# Side-chain edits in a minibinder for dihydroneopterin aldolase

The target was dihydroneopterin aldolase from Campylobacterales.

Target sequence: MKIHINDLNFKCIIGILDFERIKKQKVVIDLSFEYEFSKDKFINYAEVSKLLKTTMKKEKFLLLEDAILHIENLLNSTYNISNLYIKISKPNILTNCIVSLSNK

Starting binder sequence: GLLREIERLIRALRRFARRSRHREEINLFARYVQLMAKYFAENPAALRRVIRDARRVIRVLEAGEPAEEELEEAIDADDGDN

Computed backbone of the complex, before any changes:
């Protein structure tokens, strides 16, 4: 089975620029991963979404690379999953494009 | 120009900060405005965005001493690309 969580958006502190350390900015996360479904084991995608949002707000990551690596480790250690894809976007940091980073 | 207006808005923010119980938050926002102007000095679209943000916060302060949540909403509002 494969879970897709797309367009997860919220505001948080992220980035290395001096003004990024002061004011929250919108981030958008697109996420997918595979897992083995059984009657006694399932992954609650609402809990995954909340964990991501809480982590991003708490950690106040400097680099998008830091955020991606941390979340990879967090999800892989919390859930029995594989083939994790994650993309984090800063849609408002520039005026004419969307800046994003992904693990793949 | 846009940079002169930003300097005016920063001075106004700092005047409000001296008389507000939210002095630290207002001064931090004034610092944000200053850094945006420095980083985007050659980007008029970004400068206009920060002017709108500063004016929104000043309007809240002009209406009287805001509640903490009201000030935070004004600071964190995202006028993005409308």
């Amino acid at each position: 089975m494969k879970i897709h969580i797309n367009d997860l958006n919220f505001k948080c502190i992220i980035g290395i620029l001096d003004f990024e350390r002061i004011k929250k900015q919108k981030v958008v996360i697109d996420l997918s991963f595979e897992y083995e479904f059984s009657k006694d084991k399932f992954i609650n995608y609402a809990e995954v979404s909340k964990l991501l949002k809480t982590t991003m707000k708490k950690e106040k990551f400097l680099l998008l690379e830091d955020a991606i690596l941390h979340i990879e480790n967090l999800l892989n250690s919390t859930y029995n999953i594989s083939n994790l894809y994650i993309k984090i976007s800063k849609p408002n940091i520039l005026t004419n494009c969307i800046v994003s980073l992904s693990n793949k | 120009g846009l940079l002169r207006e930003i300097e005016r808005l920063i001075r106004a923010l700092r005047r409000f900060a001296r008389r507000s119980r939210h002095r630290e938050e207002i001064n931090l926002f004034a610092r944000y405005v200053q850094l945006m102007a420095k980083y985007f000095a050659e980007n008029p679209a970004a400068l206009r965005r920060v002017i709108r943000d500063a004016r929104r916060v000043i309007r809240v302060l002009e209406a009287g001493e805001p509640a903490e949540e009201e000030l935070e909403e004004a600071i964190d509002a995202d006028d993005g690309d409308n």

All structures and binding outcomes here were predicted by computation, and none was measured in an assay.

## Helix 2 and the binder's loops

The first candidate made three edits to the starting binder, which served as the working design: Met36 to Arg, Tyr39 to Gln and Ala67 to Ser. On helix 2, Met36 lay against the target's Phe19, and Tyr39 against its Leu17 and Phe19. Ala67, in a loop, had no steady contact with the target.

The predicted binding call was a large loss, and the edits were dropped. The candidate could not be placed on the target with confidence. Removing an aromatic ring from a hydrophobic patch was a plausible cause, although no single edit could be blamed.

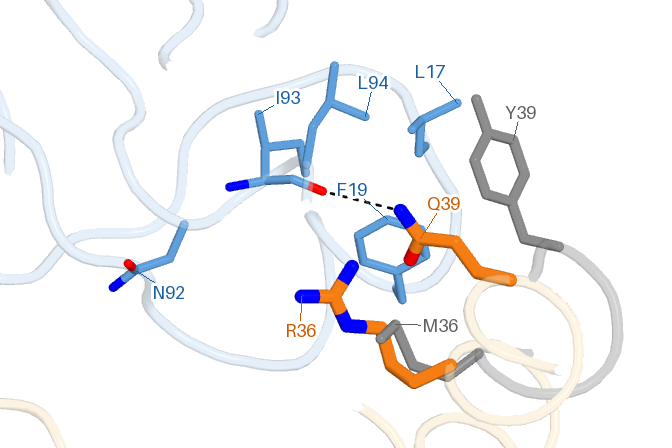
Tyr39 to Gln and Met36 to Arg near the target's Leu17, Phe19 and Leu94, with old side chains in gray, new ones in orange and target residues in blue. Each close-up shows one of several predicted models, with close polar atoms joined by dashes; the text goes by what most predictions agree on, which may be fewer bonds.

The edit Asp78 to Met changed the binder's tail, the loop after helix 4, where the aspartate rested on the target's Lys11 and hydrogen-bonded to its Asn92. Versus the working design, this candidate was predicted to bind worse, and it was set aside. No reliable bound arrangement emerged. Methionine is a poor hydrogen-bond partner, so it probably could not keep the link to Asn92.

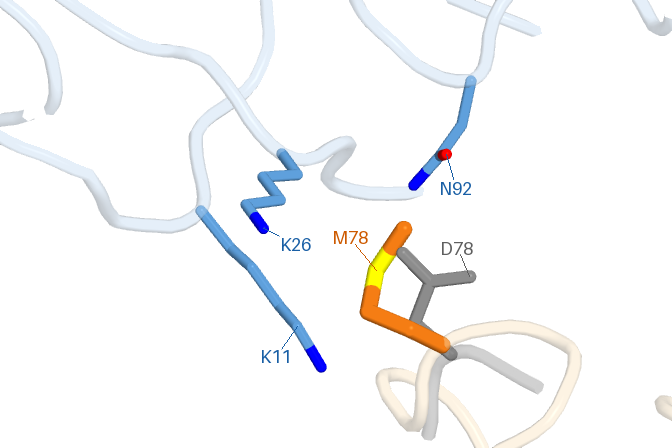
Asp78 to Met, with the target's Lys11, Lys26 and Asn92.

In the loop between helices 2 and 3, Asn43 to Asp altered a binder residue that only grazed the target's Thr95. Of the working design and this candidate, neither was the better predicted binder, so Asn43 stayed. The aspartate did form a hydrogen bond to Thr95. Such a bond may earn little when both partners must give up bonds to water to make it.

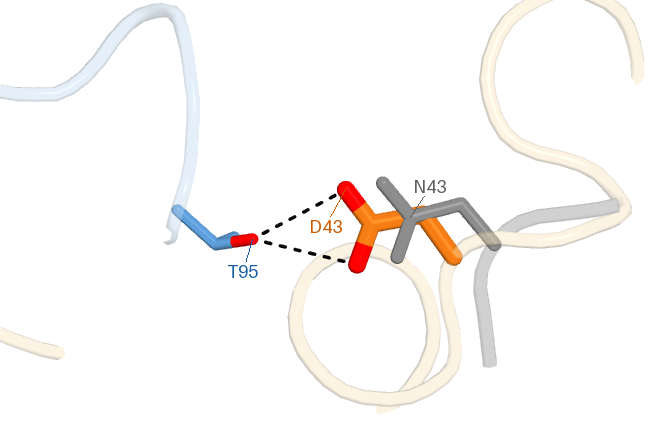
Asn43 to Asp beside the target's Thr95.

## Helix 4, the tail and other contact sites

The next candidate combined Asn43 to Gln, Ile75 to Trp and Asp78 to Leu. Asn43 had brushed the target's Thr95, and Ile75, on helix 4, had just reached its Lys23. Asp78 had met the target's Lys11 and Asn92.

The computed call for this trio was a large loss, and none of it was kept. There was no dependable model of the complex. Leucine's side chain could not hydrogen-bond to Asn92, and the bulky tryptophan may have been hard to accommodate, but these effects could not be separated.

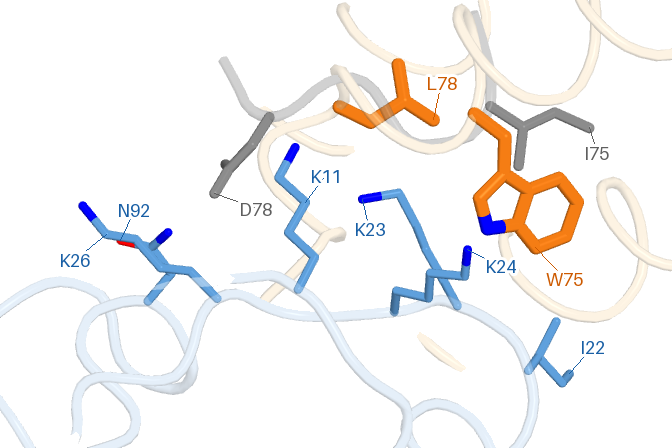
Asp78 to Leu and Ile75 to Trp, overlaid on the working design's pose, with the target's Lys11, Lys23, Lys24 and Asn92.

Asp78 to Gln put a neutral amide where the binder's acid had touched the target's Lys11 and bonded to its Asn92. Compared with the working design, the candidate was expected to bind about equally well, and Asp78 remained.

Glutamine lost the packing against Lys11 but preserved the hydrogen bond. Set beside the methionine result, this suggested that a polar partner for Asn92 mattered more here than a negative charge.

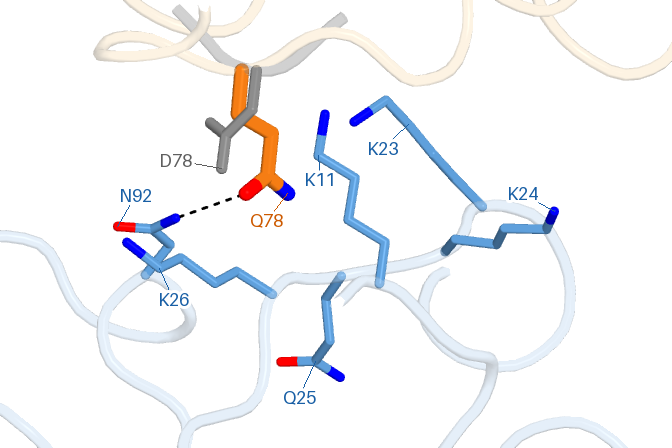
Asp78 to Gln, with target residues including Lys11, Lys24 and Asn92.

Phe40 to Asn on helix 2 came together with Ala77 to Ile and Asp81 to Leu in the tail. Phe40 had leaned on the target's Phe19, Ala77 had lightly touched its Lys11 and Lys23, and Asp81 had no consistent partner.

Of the two designs, the working design was by far the better predicted binder, and it was retained. The candidate found no convincing position on the target. Losing an aromatic contact could have been responsible, as could making the tail greasier and less acidic near the target's lysines.

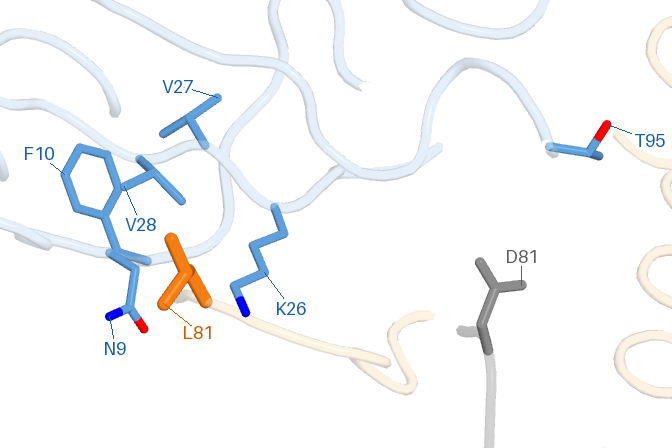
Asp81 to Leu, overlaid on the working design's pose, with target residues including Phe10, Lys26 and Val28.

Ile75 to Glu placed an acid on the binder's helix 4, where isoleucine had made only glancing contact with the target's Lys23. The predicted call was a large loss, so Ile75 was kept.

The bound arrangement became uncertain, and the old contact did not explain so large an effect. Isoleucine may have helped hold this end of the binder in shape. A nearby lysine was evidently not enough to make an acid favorable.

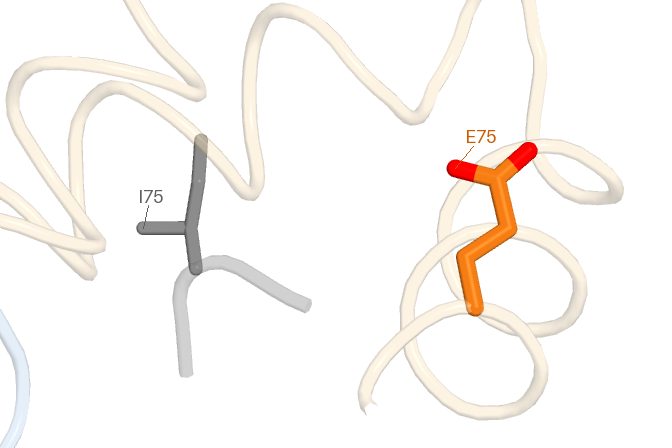
Ile75 to Glu, overlaid on the working design's pose, with no target residue close enough to draw.

## The target surface from Asp18 to Lys24

Another candidate carried Tyr32 to Phe, Met36 to Ile and Asp76 to Ile. On helix 2, Tyr32 had packed against the target's Phe19, Ile22 and Lys23, and Met36 against Phe19. On helix 4, Asp76 had made a backbone hydrogen bond to the target's Lys11 and lain against its Lys24 in a salt bridge.

Versus the working design, the candidate was predicted to bind far worse and was discarded. It gave no trustworthy complex. Isoleucine at position 76 could not form the salt bridge, which offered one explanation, though either helix 2 edit could have contributed.

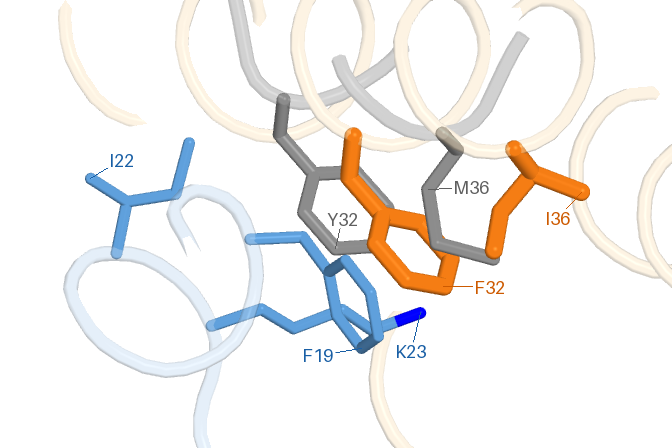
Tyr32 to Phe and Met36 to Ile, with the target's Phe19, Ile22 and Lys23.

Tyr32 to Phe then appeared with two helix 3 edits, Ala46 to Gln and Asp53 to Asn. While Tyr32 sat against the target's Phe19, Ile22 and Lys23, Ala46 only skimmed its Thr95, and Asp53 its Lys23.

Between this candidate and the working design, the prediction strongly favored the working design, which stood. Again the binder's placement was unresolved. Both candidates lacking the Tyr32 hydroxyl had fared badly, hinting that the group mattered, but that edit was never tested alone.

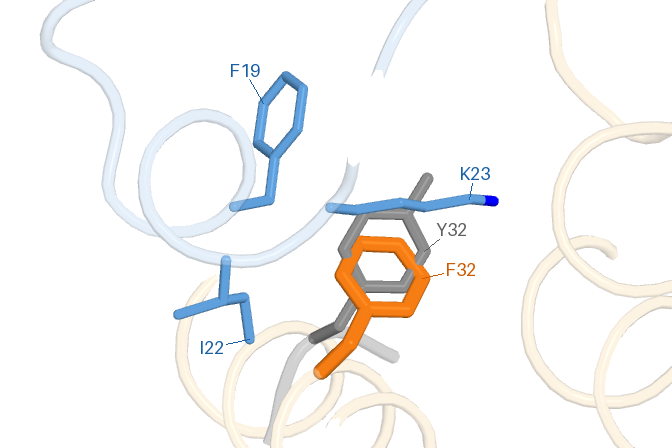
Tyr32 to Phe beside the target's Phe19, Ile22 and Lys23.

Leu35 to Gly, Asn43 to Asp and Asp76 to Thr were made together. Leu35, on helix 2, had covered the target's Asp18 and Phe19. Asn43 had grazed its Thr95, and Asp76 had engaged its Lys11 and Lys24.

The computed binding call was a loss, and the edits were not carried forward. No bound position could be assigned reliably. Since Asn43 to Asp had been neutral alone, suspicion fell on the others: glycine removes a packing side chain and tends to loosen helices, while threonine has no charge for a salt bridge.

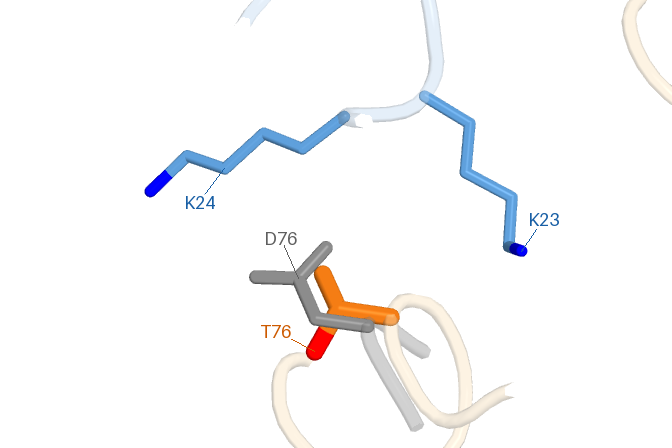
Asp76 to Thr, with the target's Lys23 and Lys24.

Arg31 to Leu changed a helix 2 residue that rested against the target's Ile22. Relative to the working design, this candidate was predicted to bind better, and it became the new working design.

Leu31 touched the same Ile22, so the gain probably came from the character of the contact. Leucine offers a compact hydrocarbon surface to an aliphatic partner, without bringing along a charged group that needs water.

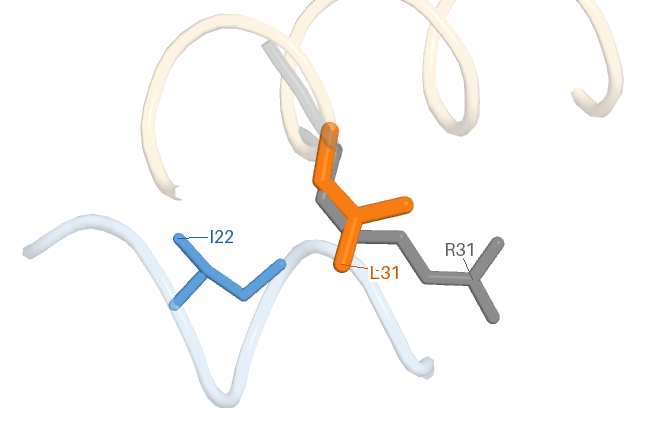
Arg31 to Leu beside the target's Ile22.

With Leu31 in place, Asp76 to Trp replaced the helix 4 residue that made a backbone hydrogen bond to the target's Lys11 and a salt bridge with its Lys24. Of the two, the working design was much the better binder in the prediction, and Asp76 stayed.

The candidate had no well-defined place on the target. Every candidate that removed this acid had lost ground, and here the edit stood alone. That pointed to the salt bridge, although tryptophan's bulk may have added to the cost.

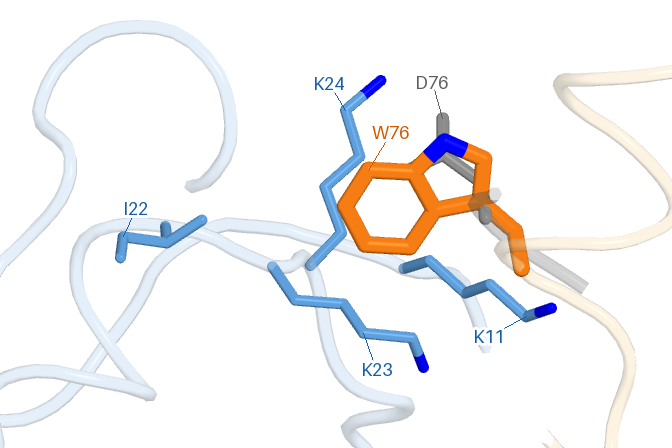
Asp76 to Trp, with the target's Lys11, Ile22, Lys23 and Lys24.

## Helix 2 opposite the target's Leu17, Phe19 and Ile22

Tyr39 to Arg exchanged the binder ring that lay across the target's Leu17 and Phe19 for a flexible, charged chain. The modelled binding call was a loss, and the tyrosine was retained.

Arg39 still reached Phe19 but no longer Leu17, while elsewhere the binder's Asp78 picked up packing against the target's Lys11. A broad ring probably covered the hydrophobic patch better than arginine could.

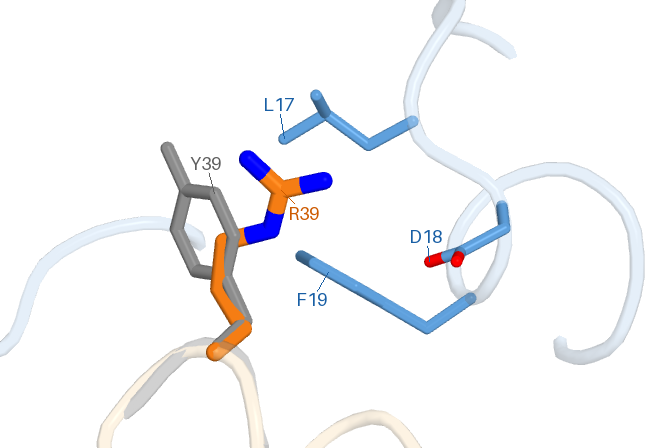
Tyr39 to Arg, with the target's Leu17, Asp18 and Phe19.

Met36 to Lys altered another binder residue lying against the target's Phe19. Versus the working design, the candidate was predicted to bind far better, and Lys36 was carried forward with Leu31.

Lysine kept the Phe19 contact. Elsewhere, the binder's Phe40 gained packing against the target's Leu94, and Ile75 gained a backbone hydrogen bond to the target's Lys23. Lysine's hydrocarbon stem can stand in for methionine while its tip stays solvated, and the distant changes suggested that the binder had settled differently. Positive charge at this position was thus unlikely to explain, by itself, the earlier loss with Arg36.

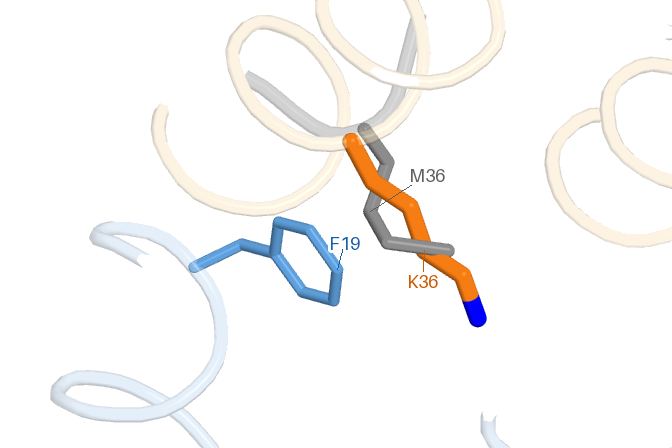
Met36 to Lys beside the target's Phe19.

Leu31 to Phe enlarged the binder side chain that touched the target's Ile22. Of the pair, the working design was by far the better predicted binder, so Leu31 remained.

Phe31 still packed against Ile22, and the contacts alone did not account for the drop. The rigid ring may have fitted poorly where leucine fitted well, which would make shape as important here as hydrophobicity.

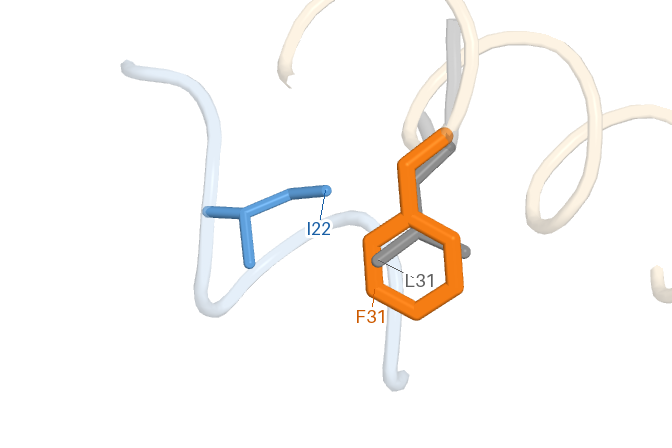
Leu31 to Phe beside the target's Ile22.

## Helix 3 and the target loop around Thr95

Asn43 to Asp was next combined with Ala46 to Met and Val50 to Ile. The loop residue Asn43 and the helix 3 residue Ala46 had each just brushed the target's Thr95. Val50, also on helix 3, had no lasting target contact.

The predicted binding call was a gain, and all three edits entered the working design. Met46 packed against the target's Leu94 and Thr95, whereas Asp43 only grazed Thr95 and Ile50 made no steady contact. Methionine's longer nonpolar reach was a plausible reason, but no candidate isolated it.

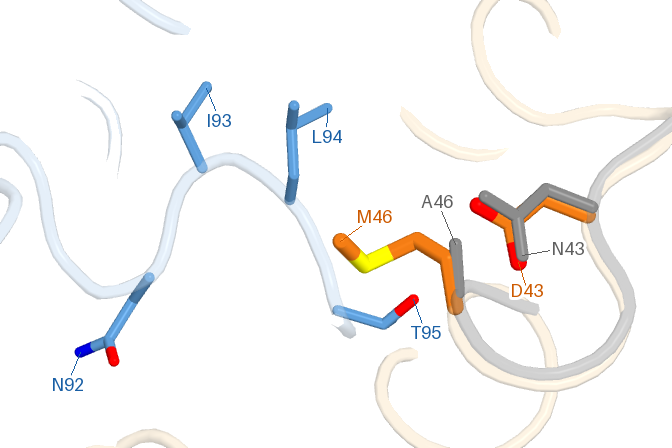
Ala46 to Met and Asn43 to Asp, with the target's Asn92, Ile93, Leu94 and Thr95.

## The whole interface

That candidate was the best overall, with a confidently modelled interface and far better predicted binding than the start. It carried Arg31 to Leu, Met36 to Lys, Asn43 to Asp, Ala46 to Met and Val50 to Ile.

Final binder sequence: GLLREIERLIRALRRFARRSRHREEINLFALYVQLKAKYFAEDPAMLRRIIRDARRVIRVLEAGEPAEEELEEAIDADDGDN

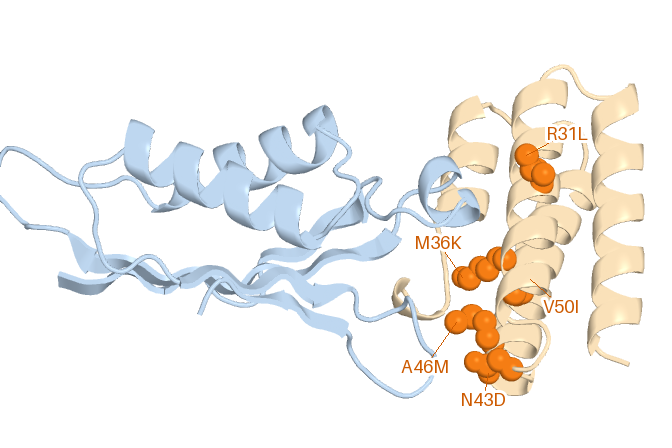
The final complex, with the target in pale blue, the binder in pale orange and side chains that differ from the start as orange spheres.

The predictions favored a binder whose helix 2 covered the target's Leu17, Phe19 and Ile22. That face held aromatic rings at Tyr32, Tyr39 and Phe40, leucines at positions 28, 31 and 35, and lysine at 36. Single edits supported Leu31, Lys36 and Tyr39 most directly. On helix 3, Ala45, Met46 and Arg49 met the target's Thr95, with Met46 also reaching its Leu94 and Arg49 bonding to the backbone of its Asn92.

Toward the binder's tail, the predictions favored isoleucine at 75, aspartate at 76 to pair with the target's Lys24, and a hydrogen-bonding aspartate or glutamine at 78 for its Asn92. They disfavored phenylalanine or arginine at 31, arginine at 39, glutamate at 75, loss of the acid at 76 and nonpolar side chains at 78.